# Designing a minibinder for UPF0235 protein HOP29_07320

The target was the bacterial UPF0235 protein HOP29_07320.

Target sequence: MPPIESRDGEIHLHVKAVPGASRTRCLGQFGDRIRIAVAAPPEKGKANKTLVAFLADALNLRKQDVAVIAGLTSPLKTVSIRDATPDRVRTALGL

Starting binder sequence: GLFKDLAERFSNKEYVKILDEVSKFLEDVIKSGIATKEAKELKDAIDLAKDQLEEKLNDGDVTDSTIRRVARLLSNELDNKYDKFIDALKNQ

Folding the sequences together gives this model.
């Protein structure tokens, strides 16, 4: 499974959220997932909001264009991204 | 599954209300001590799905069809957790 899929006019990005970072950043591809260090407190939902904000900012999109659609409570997540292409995602994340 | 069927049947606002009601029911289940791990996992996922959908509903630029698509995708995970919760009830 590719980590960046184009599906029905949007992108599905398969992520492993890595906790404990001082700042949020893309760590690169590992297997079929993109590892993203997420600097978020442990409270429920904070990692997801931080991940969404990071991706929206990196792609110059609004937070509303980005959604966590699977793995809500897991480090293994799928993120839906509208108004982007696979090439734009790769470039924005340094892939 | 249940959440996918609900997402198809009801409007986005109605679906969010249903998620809130199910979350409150699961709070009572957790207090009762039956299948509490699975109930909490489902409740946590429902609460996160609800919060994300509410944020999009409050954004005037997000279309109903976009919200509906996100709700359908989130419902797959909710259905998986619902099935685990029901299985846990059967094993009591």
């Amino acid at each position: 499974m590719p980590p960046i899929e184009s599906r029905d006019g949007e992108i599905h990005l398969h992520v492993k959220a890595v906790p404990g970072a001082s700042r949020t950043r893309c760590l690169g591809q590992f297997g079929d997932r993109i590892r993203i260090a997420v600097a978020a407190p442990p409270e429920k939902g904070k990692a997801n909001k931080t991940l969404v904000a990071f991706l929206a900012d990196a792609l110059n999109l609004r937070k509303q264009d980005v959604a966590v659609i699977a793995g809500l409570t897991s480090p293994l997540k799928t993120v839906s991204i509208r108004d982007a292409t696979p090439d734009r995602v790769r470039t924005a994340l340094g892939l | 599954g249940l959440f996918k069927d609900l997402a198809e049947r009801f409007s986005n606002k109605e679906y969010v209300k249903i998620l809130d009601e199910v979350s409150k029911f699961l709070e009572d289940v957790i207090k009762s001590g039956i299948a509490t791990k699975e109930a909490k996992e489902l409740k946590d996922a429902i609460d996160l799905a609800k919060d994300q959908l509410e944020e999009k509903l409050n954004d005037g630029d997000v279309t109903d069809s976009t919200i509906r698509r996100v709700a359908r995708l989130l419902s797959n995970e909710l259905d998986n957790k619902y099935d685990k919760f029901i299985d846990a009830l059967k094993n009591q």

Nothing here was measured at the bench: all structures and all effects on binding are a model's predictions.

## 1. V62S

The binder's V62 sat in a loop and rested against the target's Q64. With the swap V62S, the design ranked higher than the starting binder and became the baseline, the best design so far. The serine only grazed Q64, while the neighboring binder residue D61 came into contact with it. A small polar side chain may have suited this polar spot better and let the loop settle differently.

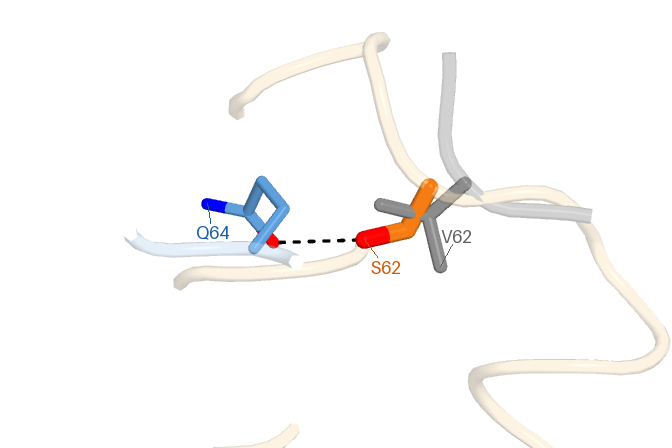
V62S beside the target's Q64, with the old side chain in gray, the new one in orange and the target in blue. Here and below, any dashes link polar atoms that lie close in one sampled model; the text goes by what most predictions agree on, which may be fewer bonds.

## 2. E77D

In binder helix 4, E77 lay against the target's G71 and L72 and hydrogen-bonded to their backbone. E77D was predicted to weaken binding greatly and was dropped. The aspartate touched only the target's A70, and some binder contacts with the target's Q64 and D8 also changed. Aspartate keeps the charge but is one carbon shorter, so it probably could not reach the loop's backbone.

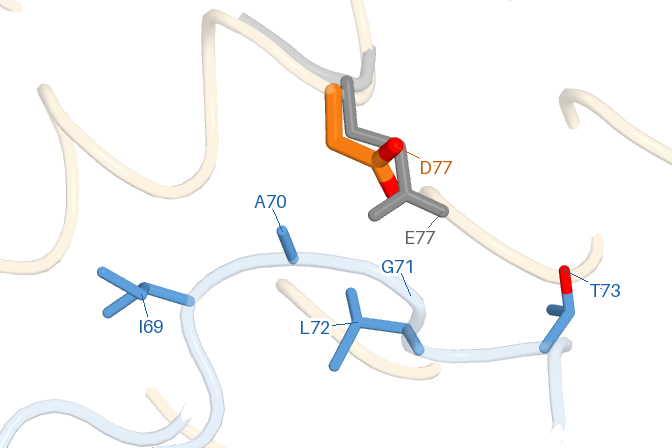
E77D with the target's I69, A70, G71, L72 and T73.

## 3. A49T

A49T put a branched side chain in binder helix 3, where alanine had only brushed the target's L72. Predicted affinity was lower, so A49 stayed. Threonine made no better contact with L72, and the binder's R69 lost its salt bridge to the target's D8. The local contacts did not explain the result, though threonine's weaker preference for helices may have contributed.

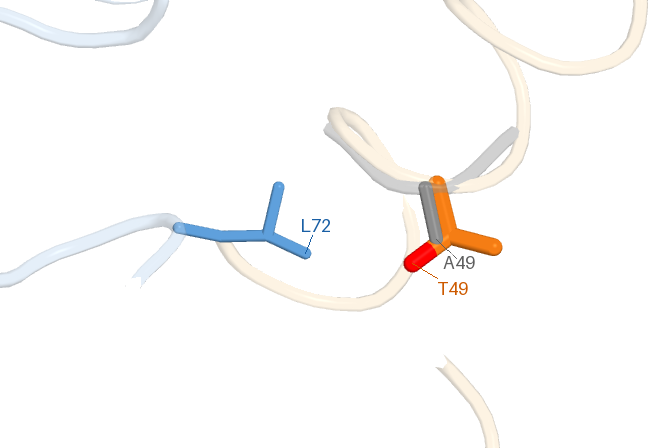
A49T near the target's L72.

## 4. D59N and E77D

This design paired D59N in helix 3 with E77D. The binder's D59 had hydrogen-bonded to the target's Q64, and E77 to the backbone of the target's G71 and L72. The pair ranked lower than the baseline and was not kept. N59 had no lasting contact with the target, and D77 again reached only A70. The shortened side chain at 77 was a likely cause, but the contacts left it unclear why the drop was smaller than with E77D alone.

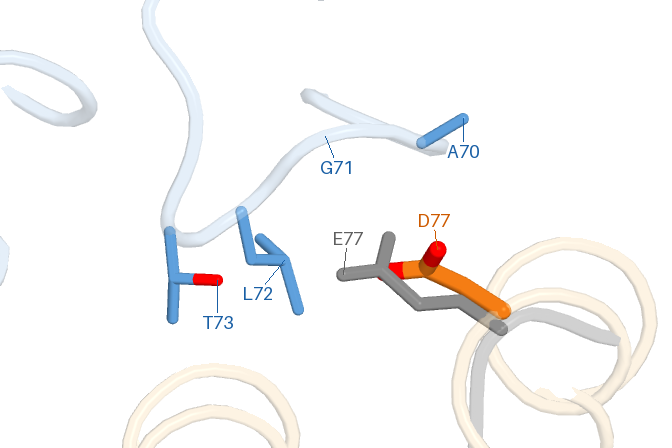
The E77D swap of this pair, with the target's A70, G71, L72 and T73.

## 5. K56R

From binder helix 3, K56 hydrogen-bonded to the backbone of the target's Q64 and V66. K56R gave a poorer predicted binder, and lysine was retained. Arginine bonded to the same residues, but the binder's Q52 lost contact with the target's A67, as did the binder's D61 with Q64. The broader guanidinium group may have kept the bonds at the expense of the surrounding fit.

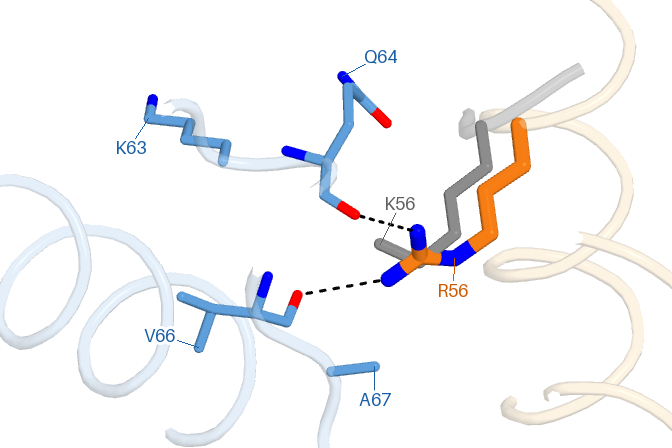
K56R with the target's K63, Q64, V66 and A67.

## 6. Q52D and S62D

Q52D and S62D added negative charge to binder helix 3 and the loop after it. Q52 had lain against the target's A67 and hydrogen-bonded to the backbone of V68, while S62 had skimmed the target's Q64. Together the swaps were predicted to diminish binding sharply, and neither was kept.

D62 touched Q64, but D52 found no steady partner, and the binder's K56 lost its backbone hydrogen bonds. Aspartate is shorter than glutamine and lacks its hydrogen-bond donor, which could explain the loss, although this design did not separate the swaps.

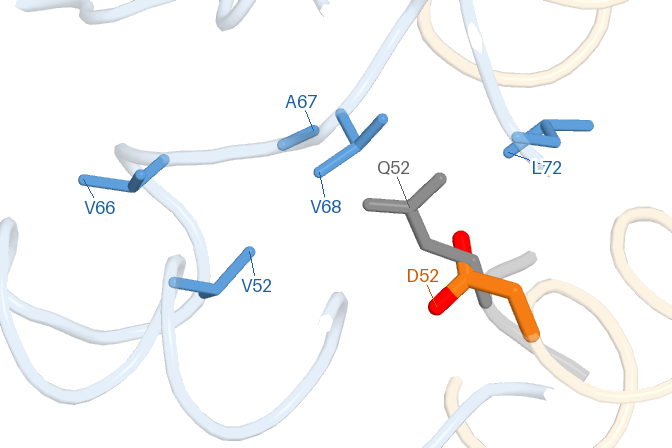
Q52D with the target's V52, V66, A67, V68 and L72.

## 7. A45L and R69K

The next swaps were A45L in binder helix 3 and R69K in helix 4. A45 had scarcely reached the target's L72 and T73, and R69 had formed salt bridges with the target's D8 and E10. This design was a better predicted binder, and both swaps entered the baseline.

L45 nestled against L72, while the binder's E77 lost its hold on that residue. K69 kept the E10 salt bridge and hydrogen-bonded to the backbone of D8. Covering more of the hydrophobic L72 was a plausible benefit, but neither swap could be credited from this design alone.

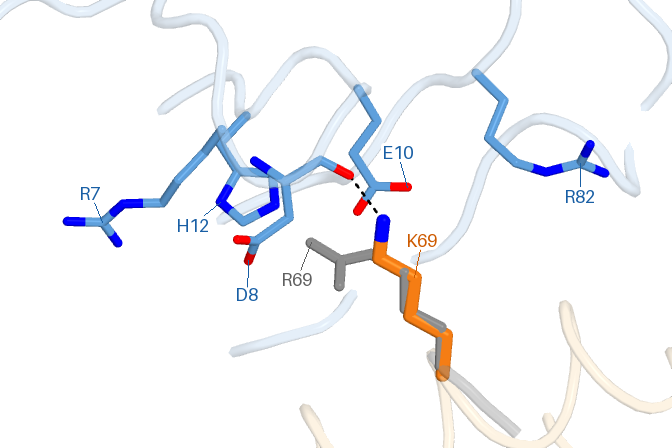
R69K with the target's R7, D8, E10, H12 and R82.

## 8. K56T

K56T shortened the binder lysine that now touched the target's A67 as well as bonding to the backbone of Q64 and V66. The design ranked far lower and was set aside. It could not be placed on the target with confidence, so no new contacts could be read. Threonine probably lacked the reach and the charged tip that let lysine engage backbone carbonyls.

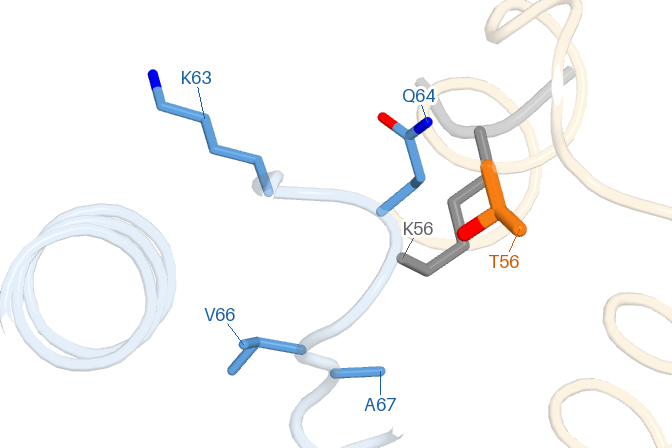
K56T with the target's K63, Q64, V66 and A67.

## 9. T66Y

In binder helix 4, T66 leaned on the target's R82. T66Y was predicted to boost binding and joined the baseline. The tyrosine lay against the target's E10, D65, S80 and R82, hydrogen-bonding to the backbone of D65 and S80 and to the S80 side chain. The binder also gained a salt bridge from D64 to R82 and a contact from V70 to the target's I69, and K56 moved a backbone bond from the target's Q64 to K63. A broad ring tipped with a hydroxyl likely filled space here while satisfying the polar groups around it.

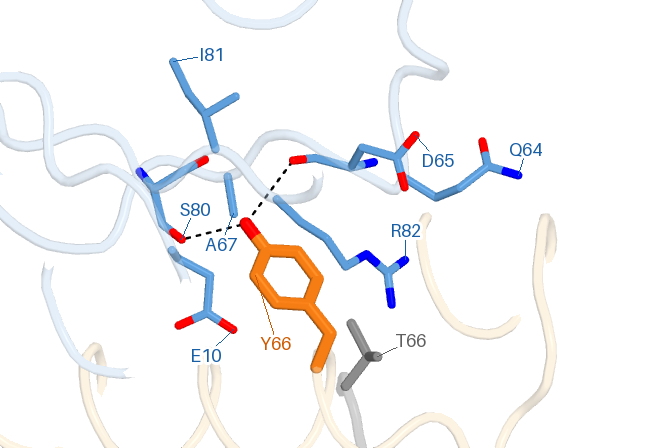
T66Y among target residues including E10, D65, S80 and R82.

## 10. K56R and Y66T

Here K56R was combined with the reversal Y66T. The binder's K56 had bonded to the backbone of the target's K63 and V66, and Y66 had covered the patch around the target's S80. Predicted affinity was much lower, leaving the baseline unchanged.

T66 touched only the target's R82, and the supporting contacts from the binder's D64 to R82 and V70 to I69 vanished. R56 bonded to the backbone of Q64 and V66 but sat near the like charge of R82. Both swaps probably contributed, since arginine at 56 and threonine at 66 had each fared worse in a single-swap comparison.

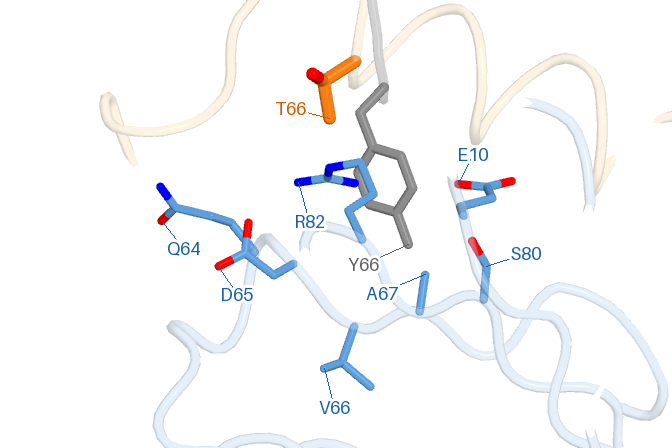
Y66T among target residues including E10, D65, S80 and R82.

## 11. E77F

By this point the binder's E77 touched the target's A70 and hydrogen-bonded to the backbone of G71. E77F produced a far poorer predicted binder, so glutamate stayed. No reliable arrangement of the complex emerged. Phenylalanine cannot replace that hydrogen bond, and its bulk may also have fitted badly against the target's loop.

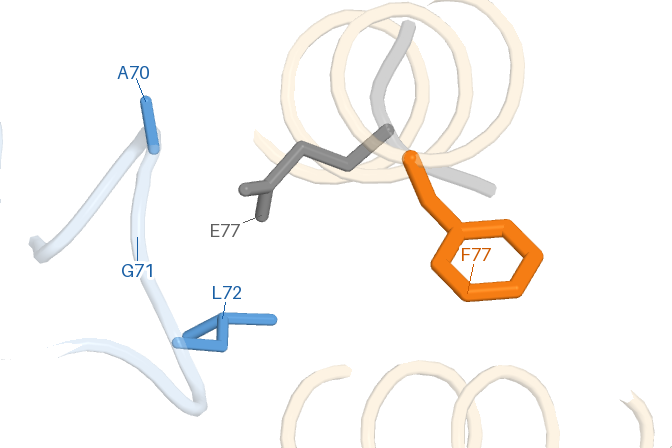
E77F overlaid on the baseline's pose, with the target's A70, G71 and L72.

## 12. V70W

V70W enlarged a residue in binder helix 4 that sat against the target's A67 and I69. The swap was predicted to weaken binding and was not carried forward. Tryptophan kept those contacts, reached the target's D65 and S80, and hydrogen-bonded to E10 and S80. However, the binder's Y66 lost its backbone bonds to D65 and S80. The rings seemed to compete for one patch, so the added contacts probably displaced more useful ones.

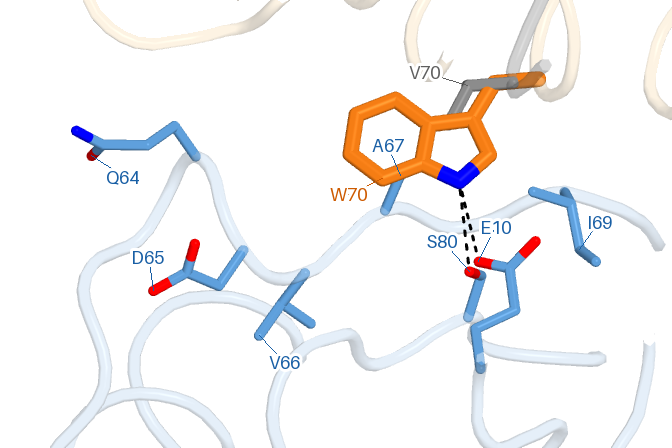
V70W among target residues including E10, D65, A67, I69 and S80.

## 13. Q52D

Q52D was now made alone, replacing the binder glutamine that touched the target's A67 and V68 and bonded to the V68 backbone. The design ranked far below the baseline, and Q52 remained. Aspartate again made no lasting contact, and the binder's K56 lost its grip on the target's K63, V66 and A67. This swap was thus enough for a large predicted loss without S62D, suggesting that Q52 helped hold K56 in place.

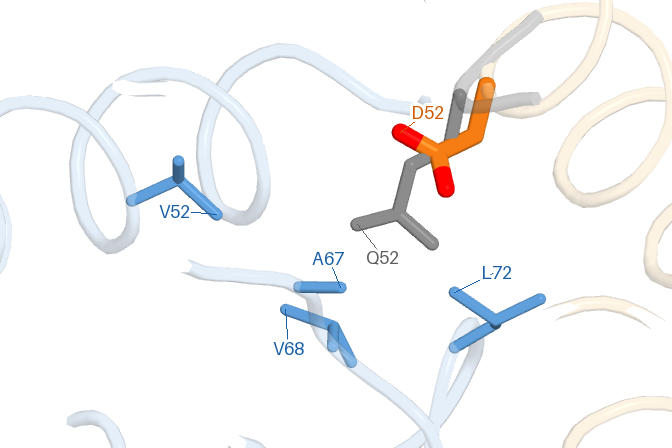
Q52D with the target's V52, A67, V68 and L72.

## 14. Y66R

Y66R exchanged the binder ring lying against the target's E10, D65, S80 and R82 for a flexible, positive side chain. Predicted affinity was lower, and tyrosine was kept. Arginine formed a salt bridge with D65 but lay against the positive R82 and lost the S80 contacts. The binder's D64 also lost its salt bridge, and V70 its contact with the target's I69. The new charge pair apparently could not make up for the ring's fit and the nearby repulsion.

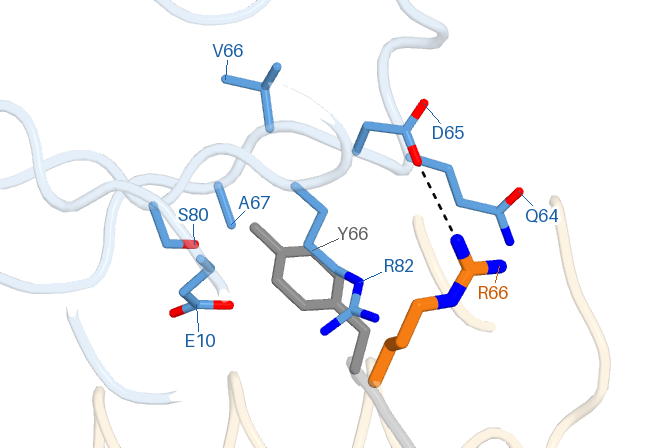
Y66R among target residues including E10, D65, S80 and R82.

## 15. K69R

The binder's K69 paired with the target's E10 and bonded to the backbone of D8. K69R, which restored the starting residue, left predicted affinity about the same, and the baseline kept lysine. Arginine preserved the E10 salt bridge without the D8 bond. Either positive residue seemed adequate, pointing to A45L as the likelier source of the gain in design 7, although Y66 had been added since.

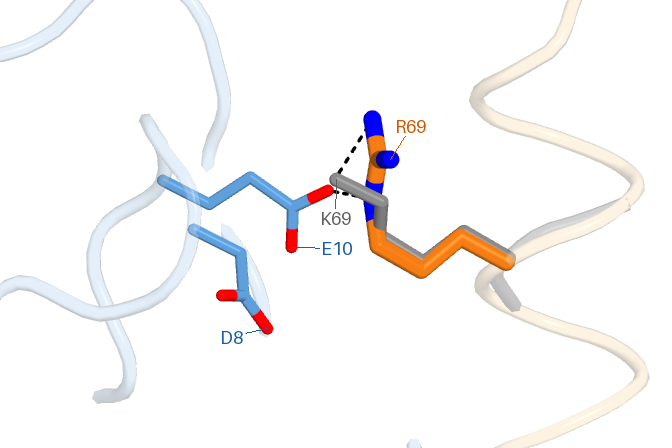
K69R with the target's D8 and E10.

## 16. E55D

In binder helix 3, E55 made only glancing contact with the target's K49. The E55D design ranked about level with the baseline and was not adopted. Aspartate did form a salt bridge with K49. Such pairs often gain little overall because both charges must give up contact with water, which may have been the case here.

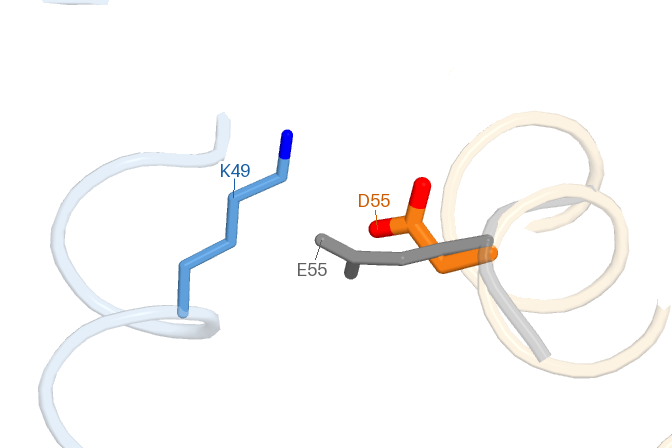
E55D beside the target's K49.

## 17. Q52M and K56Y

Q52M and K56Y replaced the helix 3 residues that touched the target's A67 and bonded to its backbone at V68, V66 and K63. The pair was predicted to diminish binding severely and was discarded. The model gave no trustworthy placement for this binder. Methionine lacks glutamine's amide and tyrosine lacks lysine's flexible, charged tip, so lost backbone bonds were a likely cause, though each swap's share was unknown.

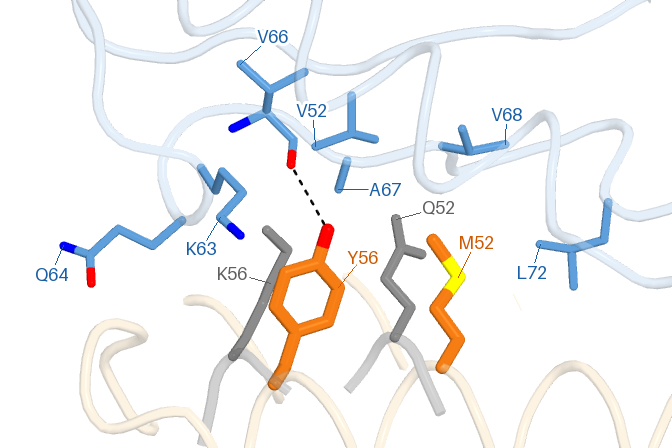
Q52M and K56Y among target residues including K63, V66, A67 and V68.

## The best design and what the target favors

The best design overall was design 9, carrying A45L, V62S, T66Y and R69K. It ranked far higher than the starting binder, and its interface was predicted with confidence.

Final binder sequence: GLFKDLAERFSNKEYVKILDEVSKFLEDVIKSGIATKEAKELKDLIDLAKDQLEEKLNDGDSTDSYIRKVARLLSNELDNKYDKFIDALKNQ

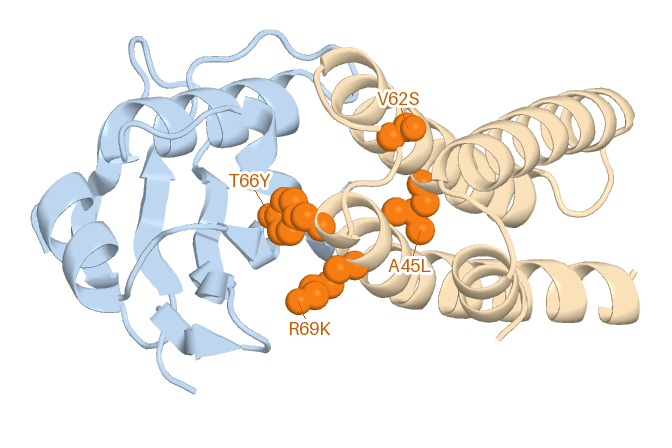
The final complex, with the target in pale blue, the binder in pale orange and the side chains that differ from the start as orange spheres.

The predictions favored long polar side chains that could reach the target's backbone: glutamine at binder position 52 for V68, lysine at 56 for K63 and V66, and glutamate at 77 for G71. Every design that replaced one of these ranked lower, even when the charge was preserved.

They also favored hydrophobic cover for the target's A67, I69 and L72, supplied by the binder's L45, L48, V70, L73 and L74, though L48, L73 and L74 were never varied. Tyrosine at binder position 66 suited the polar patch around the target's S80, either lysine or arginine at 69 served the target's E10, and serine was preferred to valine at binder position 62.

The predictions argued against shortened or nonpolar side chains at the backbone-binding positions, threonine at 49, a bulky residue at 70 beside Y66, and positive charge close to the target's R82. A new contact was not enough by itself to raise predicted affinity, particularly when it cost the binder existing hydrogen bonds to the target's backbone.